# Shaping a nanobody against the LeuA allosteric domain

One arginine stands apart at this site: it sits on a loop, while the other residues belong to helices. The target is the allosteric (dimerisation) domain-containing protein of 2-isopropylmalate synthase LeuA from Chitinophagaceae, and the binder is a nanobody. Every structure and binding verdict here comes from computation rather than experiment.

Target sequence: MKNSYLMHIDEQTTQGIPLEDISFLSSFKANLLEELLEEISVVEVTLSNPGSNEVAALIKVGAQSGEYTGYSVAIRWEAAIAKAFESIRYHIDLIANSPVKENIN

Starting binder: QVQLQESGGGLVQAGGSLRLSCAASGRGIGLLDMGWFRQAPGKEREFVAAVTGSGDSTYYADSVKGRFTISRDNAKNTVFLQMNSLKPEDTAVYYCAGGYFDDYSNPEEGMDYWGKGTQVTVSS

In silico complex, binder last:
């Protein structure tokens, strides 16, 4: 499946994590957001302190409706990215409709 | 993107064995962390076993260690749960899930995709 957006990974990422793995995970999570956001144009990924017991991920997603930022700290870099994307999803769900809850994935 | 379907559930006597399969369709399961969860009637869904996307690490709930084995075959987009020495307490609906988890004490939080479940019933 082709990505309709540009993926930008900040070169501050650790040298121990292959960029293609970061790109694959980030595109997987970003494609889930296409279920909620129209016309995603750019996804920016920044990792800090990779390879420690704490990894911070900062995610910026540019879409038709605006720019969304997610941030998370986790033990695994994969989880940091995933949780940062989930914070964006949570924010979108709060804006869209607080009485309607998604109960099926 | 990813659709998960469990199979292999059924009725089995205590002490017996059962192998659950979880087939993925759509994008596949490459790099996804995969896990098995279960829910007995009237109880919260609980973690059973997980395997990282790389396949390098596996994790088990204390209640199943030594009896259950999780494995994955990325070429077939399939995850397995081999369940040995089954006990009546293992009776539950078993769910396959995929995502990215950080803490193996709460891997459910990281799971984005869920199957519909398969019933396992262990009779005494």
């Amino acid at each position: 499946m082709k990505n309709s957006y540009l993926m930008h990974i900040d070169e501050q990422t650790t040298q121990g994590i292959p960029l293609e793995d970061i790109s694959f995970l980030s595109s997987f999570k970003a494609n889930l957001l296409e279920e909620l956001l129209e016309e995603i144009s750019v996804v920016e990924v920044t990792l800090s302190n990779p390879g420690s017991n704490e990894v911070a991920a900062l995610i910026k997603v540019g879409a038709q409706s605006g720019e969304y930022t997610g941030y998370s700290v986790a033990i695994r870099w994969e989880a940091a990215i995933a949780k940062a994307f989930e914070s964006i999803r949570y924010h979108i769900d709060l804006i869209a409709n607080s009485p309607v809850k998604e109960n099926i994935n | 993107q990813v659709q998960l379907q469990e199979s292999g559930g059924g009725l089995v006597q205590a002490g017996g064995s059962l192998r659950l399969s979880c087939a993925a369709s759509g994008r596949g399961i490459g790099l996804l962390d995969m896990g098995w969860f279960r829910q007995a009637p009237g109880k919260e869904r609980e973690f059973v076993a997980a395997v990282t996307g790389s396949g390098d690490s596996t994790y088990y709930a204390d209640s199943v260690k030594g009896r259950f084995t999780i494995s994955r075959d990325n070429a077939k987009n399939t995850v397995f749960l081999q369940m040995n020495s089954l006990k009546p307490e293992d009776t539950a609906v078993y769910y396959c899930a995929g995502g990215y988890f950080d803490d193996y004490s709460n891997p459910e939080e990281g799971m984005d995709y869920w199957g519909k479940g398969t019933q396992v019933t262990v009779s005494s």

Numbering runs sequentially along each chain and follows no antibody scheme. All substitutions are in the binder. The starting design, which has no reliable modelled pose, is the first running best.

## 1. Y104->A

Problem: The binder's Y104, in CDR3, has no established partner. Could Y104->A cost the binder some of its grip?

Solution: No, the predicted grip stays about as before. The pose remains uncertain, so this says little about the ring's role. The starting design is kept.

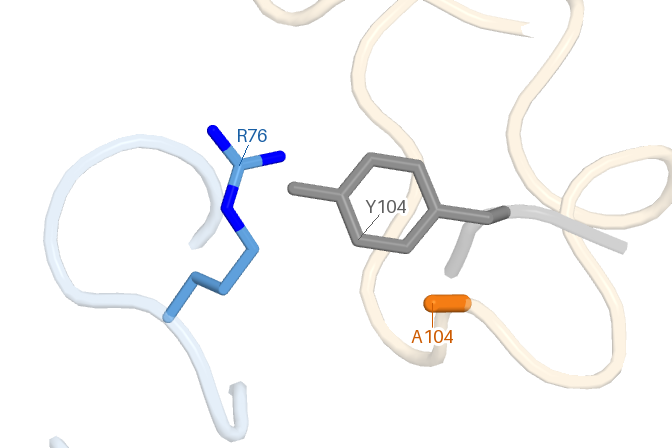
Y104->A beside the target's R76, with the old side chain gray, the new one orange and target residues blue. Throughout, dashed lines are the polar contacts of just the one model drawn; the text goes by what most predictions agree on, which may be fewer bonds.

## 2. D33->T and Y100->D

Problem: Neither D33 in CDR1 nor Y100 in CDR3 has dependable contacts yet. What is the expected effect of D33->T with Y100->D?

Solution: The pair is expected to diminish binding and is dropped. It removes an acid from one loop and adds one to another, but with no trustworthy pose, contacts cannot explain the loss.

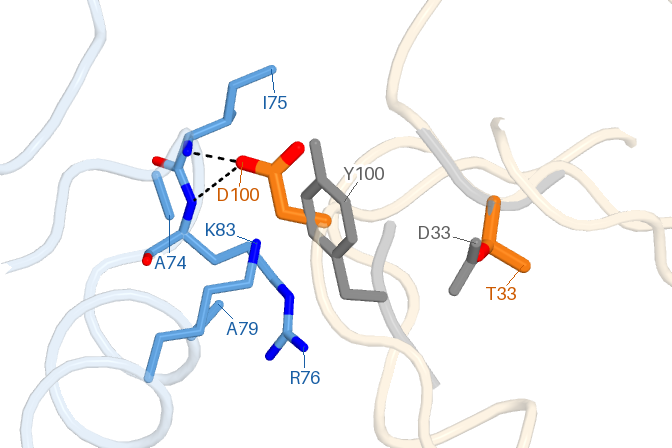
D33->T and Y100->D near the target's R76, A79 and K83, with the old binder laid onto the new pose.

## 3. D33->L

Problem: D33 still has no known partner. Does the D33->L candidate bind more tightly or more loosely than the running best?

Solution: More loosely, by prediction, and it is set aside. The pose stays unresolved, though the isolated loss hints that the aspartate is useful.

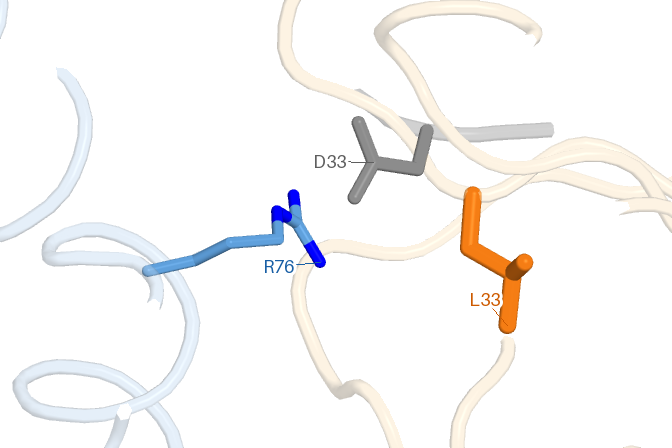
D33->L beside the target's R76.

## 4. D102->L

Problem: D102 in CDR3 likewise has no settled contacts. Could D102->L weaken the binder's grip?

Solution: No, the predicted grip tightens, and this becomes the running best. A credible pose appears, with L102 against the target's A82 and K83. Leucine probably suits the alanine methyl and the lysine's hydrocarbon stem, which an aspartate could not cover without shedding bound water.

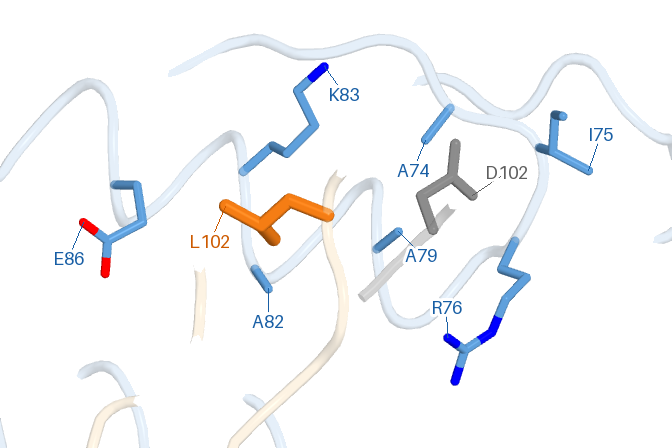
D102->L among target residues including A79, A82, K83 and E86.

## 5. T52->E

Problem: T52 in CDR2 makes no lasting contact with the target. What should T52->E do to binding?

Solution: It is expected to enhance binding and is carried forward. E52 lies against the target's R76 and forms a salt bridge with it, while the binder's S54 gains a hydrogen bond to the target's E78. Glutamate seems to supply the reach and charge that threonine lacks.

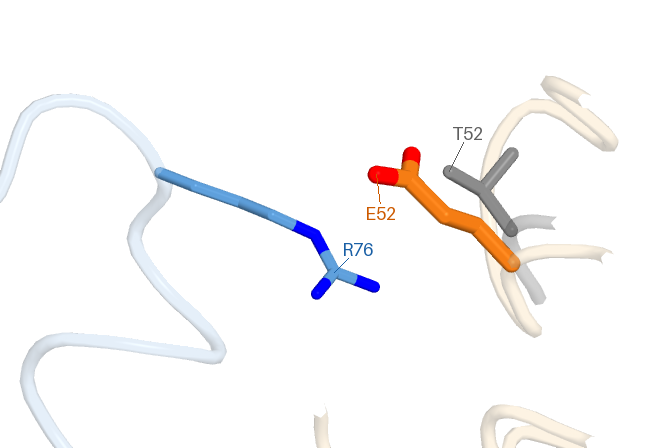
T52->E beside the target's R76.

## 6. Y104->E

Problem: In this pose, the binder's Y104 only grazes the target's R76. Is the Y104->E candidate a tighter or looser binder than the running best?

Solution: Far looser, in the model, so tyrosine stays. The pose is no longer reliable, which the loss of so light a contact does not explain. Another acid may disturb CDR3, which already carries several.

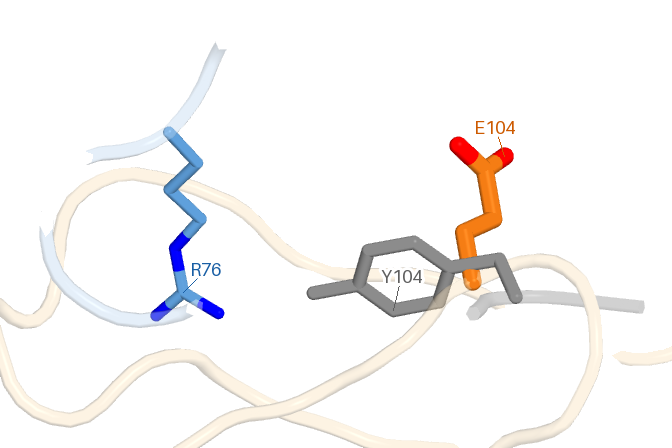
Y104->E near the target's R76, with the candidate laid onto the earlier design's pose.

## 7. S54->N and Y100->T

Problem: S54 in CDR2 hydrogen-bonds to the target's E78, and Y100 in CDR3 rests on its L25 and F28. Could S54->N with Y100->T cost some grip?

Solution: No, the predicted grip tightens greatly, and both substitutions join the running best. N54 keeps the bond to E78, while T100 hydrogen-bonds to the target's K29 and nestles against E78 and A82. The binder's V2 now meets the target's F28, while its R27 leaves F24 and its D112 leaves F28. The smaller threonine may let the binder settle differently, but neither substitution can be credited alone.

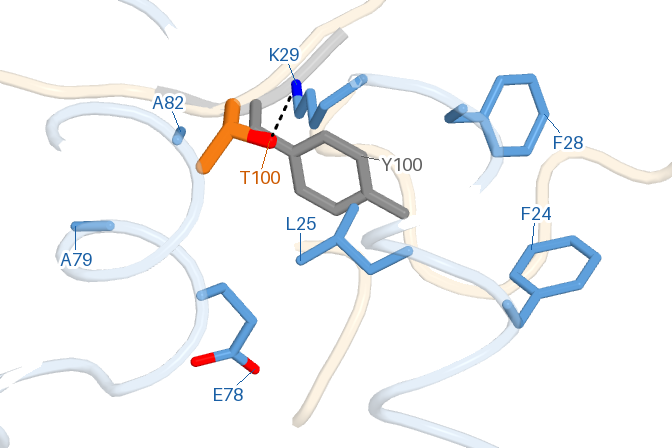
Y100->T among target residues including L25, F28, K29, E78 and A82.

## 8. R27->K

Problem: The binder's R27, in CDR1, hydrogen-bonds to the target's S27 and leans on F28. How is R27->K expected to affect binding?

Solution: It is expected to diminish binding, so arginine stays. K27 keeps both interactions and also touches the target's M1 and F24, so the contacts do not explain the decline. Arginine's flat guanidinium may suit this aromatic surface better than lysine's amine.

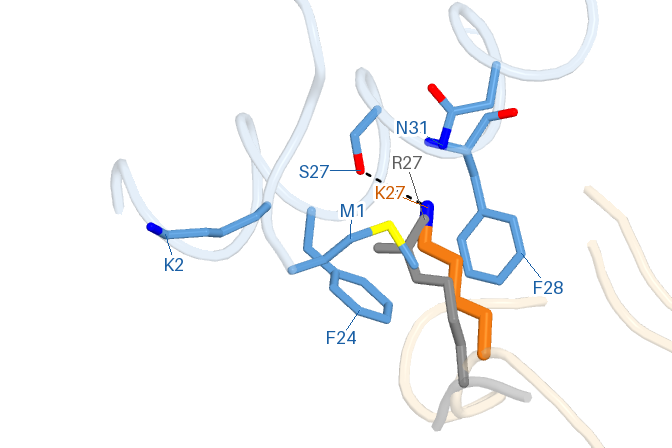
R27->K near the target's M1, F24, S27 and F28.

## 9. G99->D and T100->Q

Problem: In CDR3, G99 brushes the target's K29, while T100 bonds to K29 and sits against E78 and A82. Does G99->D with T100->Q bind more tightly or more loosely than the running best?

Solution: Much more loosely, by prediction, and the pair is discarded. No dependable pose remains. Both substitutions add bulk where space may be scarce, and either could be responsible.

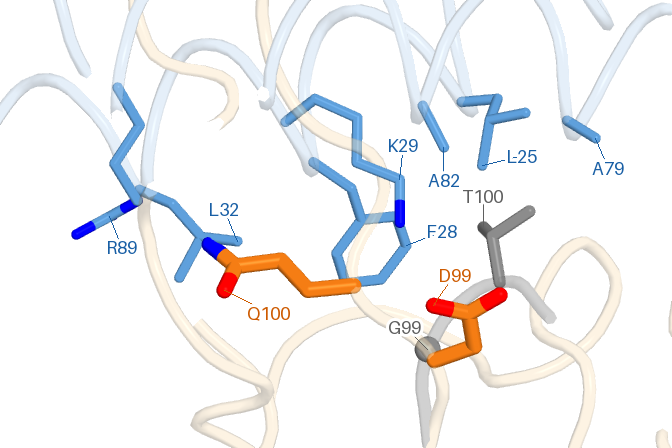
G99->D and T100->Q near the target's F28, K29 and A82, with the candidate laid onto the earlier design's pose.

## 10. G30->I and N54->L

Problem: G30 in CDR1 lightly meets the target's F24, and N54 in CDR2 hydrogen-bonds to its E78. Could G30->I with N54->L loosen the grip?

Solution: Yes, the predicted grip loosens sharply, and neither is kept. I30 finds no stable partner, and L54 trades the hydrogen bond for contact with the target's D21 and W77. The binder's F101 gains a backbone hydrogen bond to R76, but its V2 and R27 both lose F28, and R27 loses the target's S27. A displaced CDR1, the missing bond to E78, or both could account for the drop.

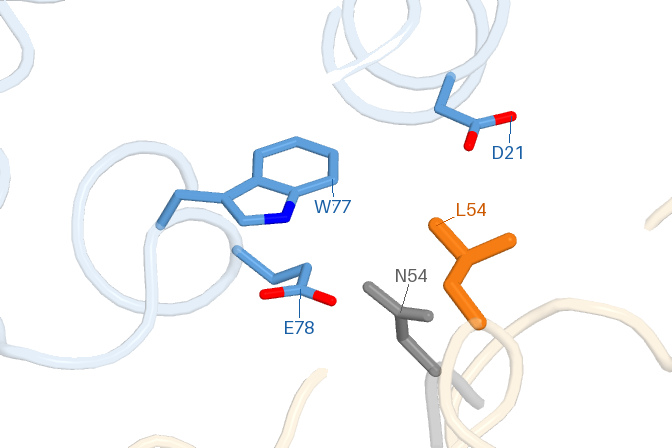
N54->L near the target's D21, W77 and E78.

## 11. L31->K

Problem: L31 in CDR1 lies against the target's D21 and F24. What effect on binding is expected from L31->K?

Solution: Binding is expected to weaken, so leucine stays. K31 keeps both neighbours and adds a salt bridge to D21, and the binder's F101 makes a backbone hydrogen bond to R76. These gains apparently do not make up for losing leucine's compact, nonpolar fit beside F24.

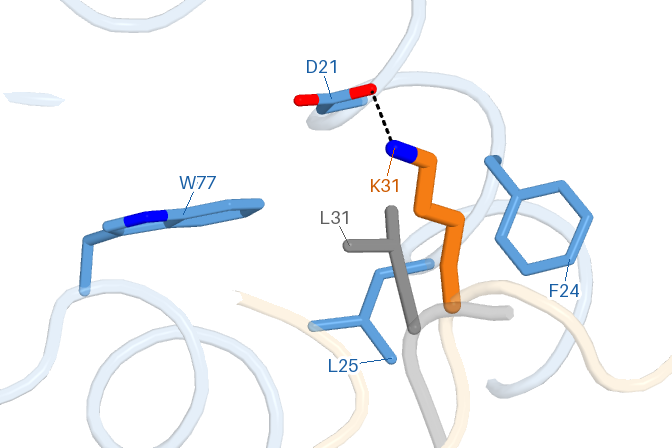
L31->K near the target's D21, F24, L25 and W77.

## 12. R27->L and E52->D

Problem: The binder's R27 engages the target's S27 and F28, while E52 in CDR2 now simply rests against R76. Does R27->L with E52->D bind more tightly or more loosely than the running best?

Solution: Far more loosely, in the model, and both are dropped. L27 touches the target's M1, F24 and F28 but cannot bond through its side chain to S27. D52, one carbon shorter than glutamate, scarcely reaches R76. Both losses plausibly contribute.

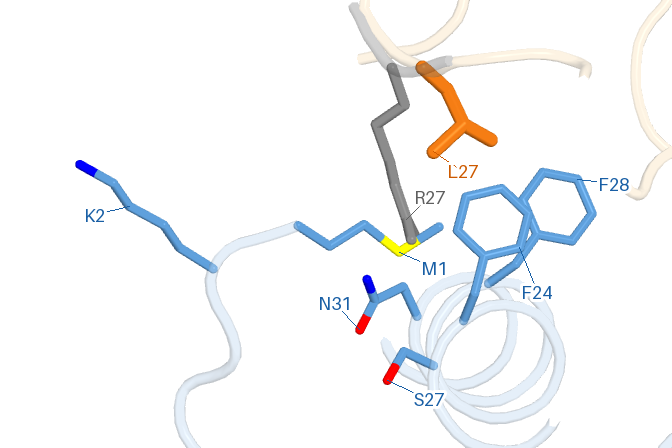
R27->L near the target's M1, F24, S27 and F28.

## 13. R27->I and L32->T

Problem: The binder's R27 and L32, both in CDR1, press on the target's F28, and R27 also bonds to S27. Could R27->I with L32->T cost some grip?

Solution: Yes, the predicted grip is much weaker, and the running best stands. I27 still meets F28 but loses the hydrogen bond, and T32 makes no consistent contact. Threonine is probably too short and polar to cover the ring, though its share of the loss is unknown.

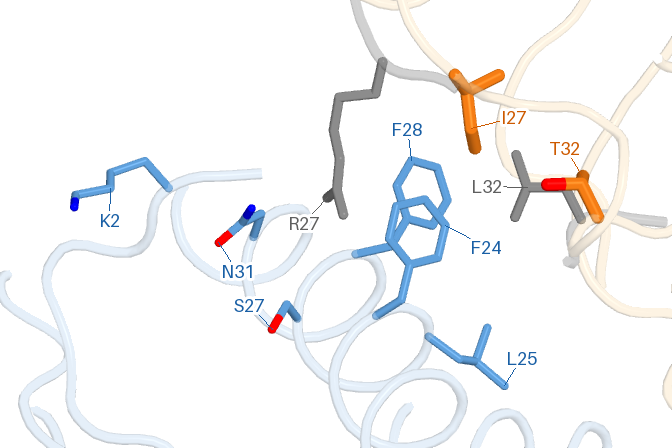
R27->I and L32->T near the target's F24, L25, S27 and F28.

## 14. L31->Y

Problem: The binder's L31 sits against the target's D21 and F24. What is L31->Y expected to do to binding?

Solution: It is expected to diminish binding greatly and is not kept. Y31 retains both contacts and hydrogen-bonds to D21, and the binder's F101 again bonds through its backbone to R76. The contacts alone do not explain the fall. As with lysine, a longer side chain with a polar tip may fit less comfortably than leucine.

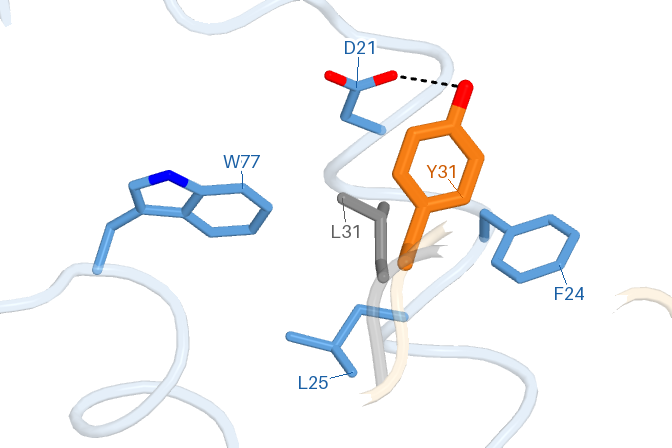
L31->Y near the target's D21, F24, L25 and W77.

## 15. D33->Q

Problem: In the running best, D33 of CDR1 forms a salt bridge with the target's R76. Is the D33->Q candidate a tighter or looser binder?

Solution: Far looser, by prediction, so aspartate stays. The pose becomes uncertain. Glutamine is polar but uncharged, which suggests that this position needs the short acid. The earlier losses with leucine, and with threonine in a pair, fit that reading.

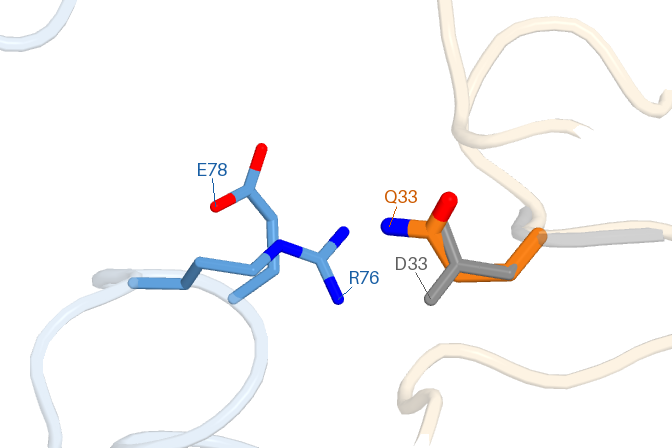
D33->Q near the target's R76 and E78, with the candidate laid onto the earlier design's pose.

## 16. G99->L

Problem: G99 in CDR3 makes only glancing contact with the target's K29. Could G99->L cost the binder some grip?

Solution: Yes, the predicted grip loosens drastically, and glycine is retained. The model no longer finds a convincing pose. Together with the pair containing G99->D, this suggests little room for a side chain, or a backbone shape that needs glycine.

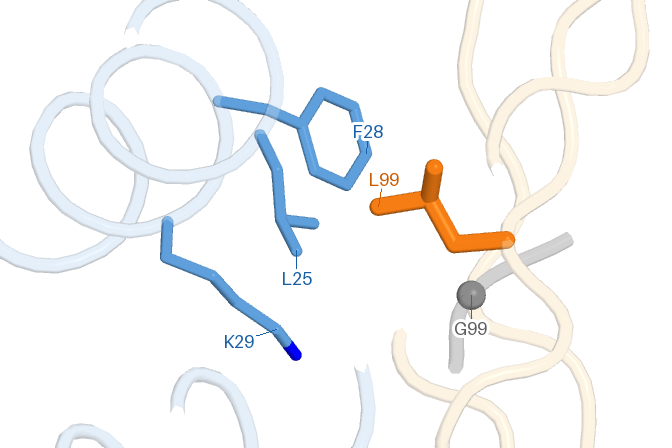
G99->L near the target's L25, F28 and K29.

## What this target wants from a binder

The best design is candidate 7, which carries T52->E, S54->N, Y100->T and D102->L. It is predicted to bind far better than the start, with a confidently modelled interface.

Final binder: QVQLQESGGGLVQAGGSLRLSCAASGRGIGLLDMGWFRQAPGKEREFVAAVEGNGDSTYYADSVKGRFTISRDNAKNTVFLQMNSLKPEDTAVYYCAGGTFLDYSNPEEGMDYWGKGTQVTVSS

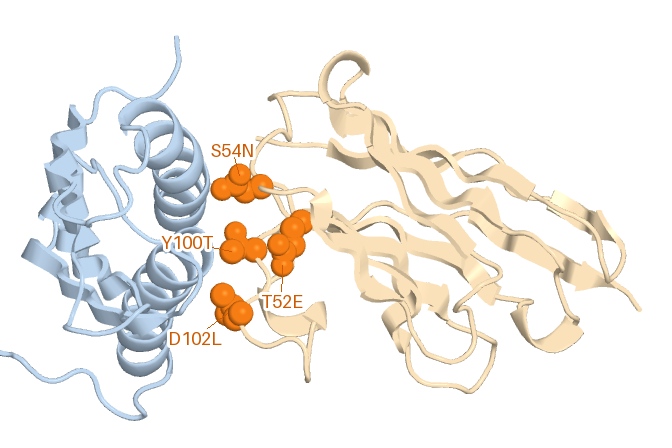
The whole final complex, with the target pale blue, the binder pale orange and side chains that differ from the start as orange spheres.

The predictions favor nonpolar cover on the target's helices. The binder's V2, L32 and Y113 gather around F28, its L31 meets F24, and its L102 lies on A82 and K83.

They also favor well-placed polar partners. The target's R76 takes the binder's D33 as a salt-bridge partner, with the longer E52 alongside. The binder's R27 bonds to the target's S27, N54 to E78, and the small T100 to K29. The binder's Q1 bonds to N31, and its D112 pairs with K29 despite lying near the like-charged E86, though neither is varied here.

The predictions argue against bulk at binder position 99, removing the acid at 33, adding one at 104, replacing arginine at 27, and putting longer, polar-tipped side chains at 31. An extra contact does not by itself improve predicted binding, and fit appears to matter more.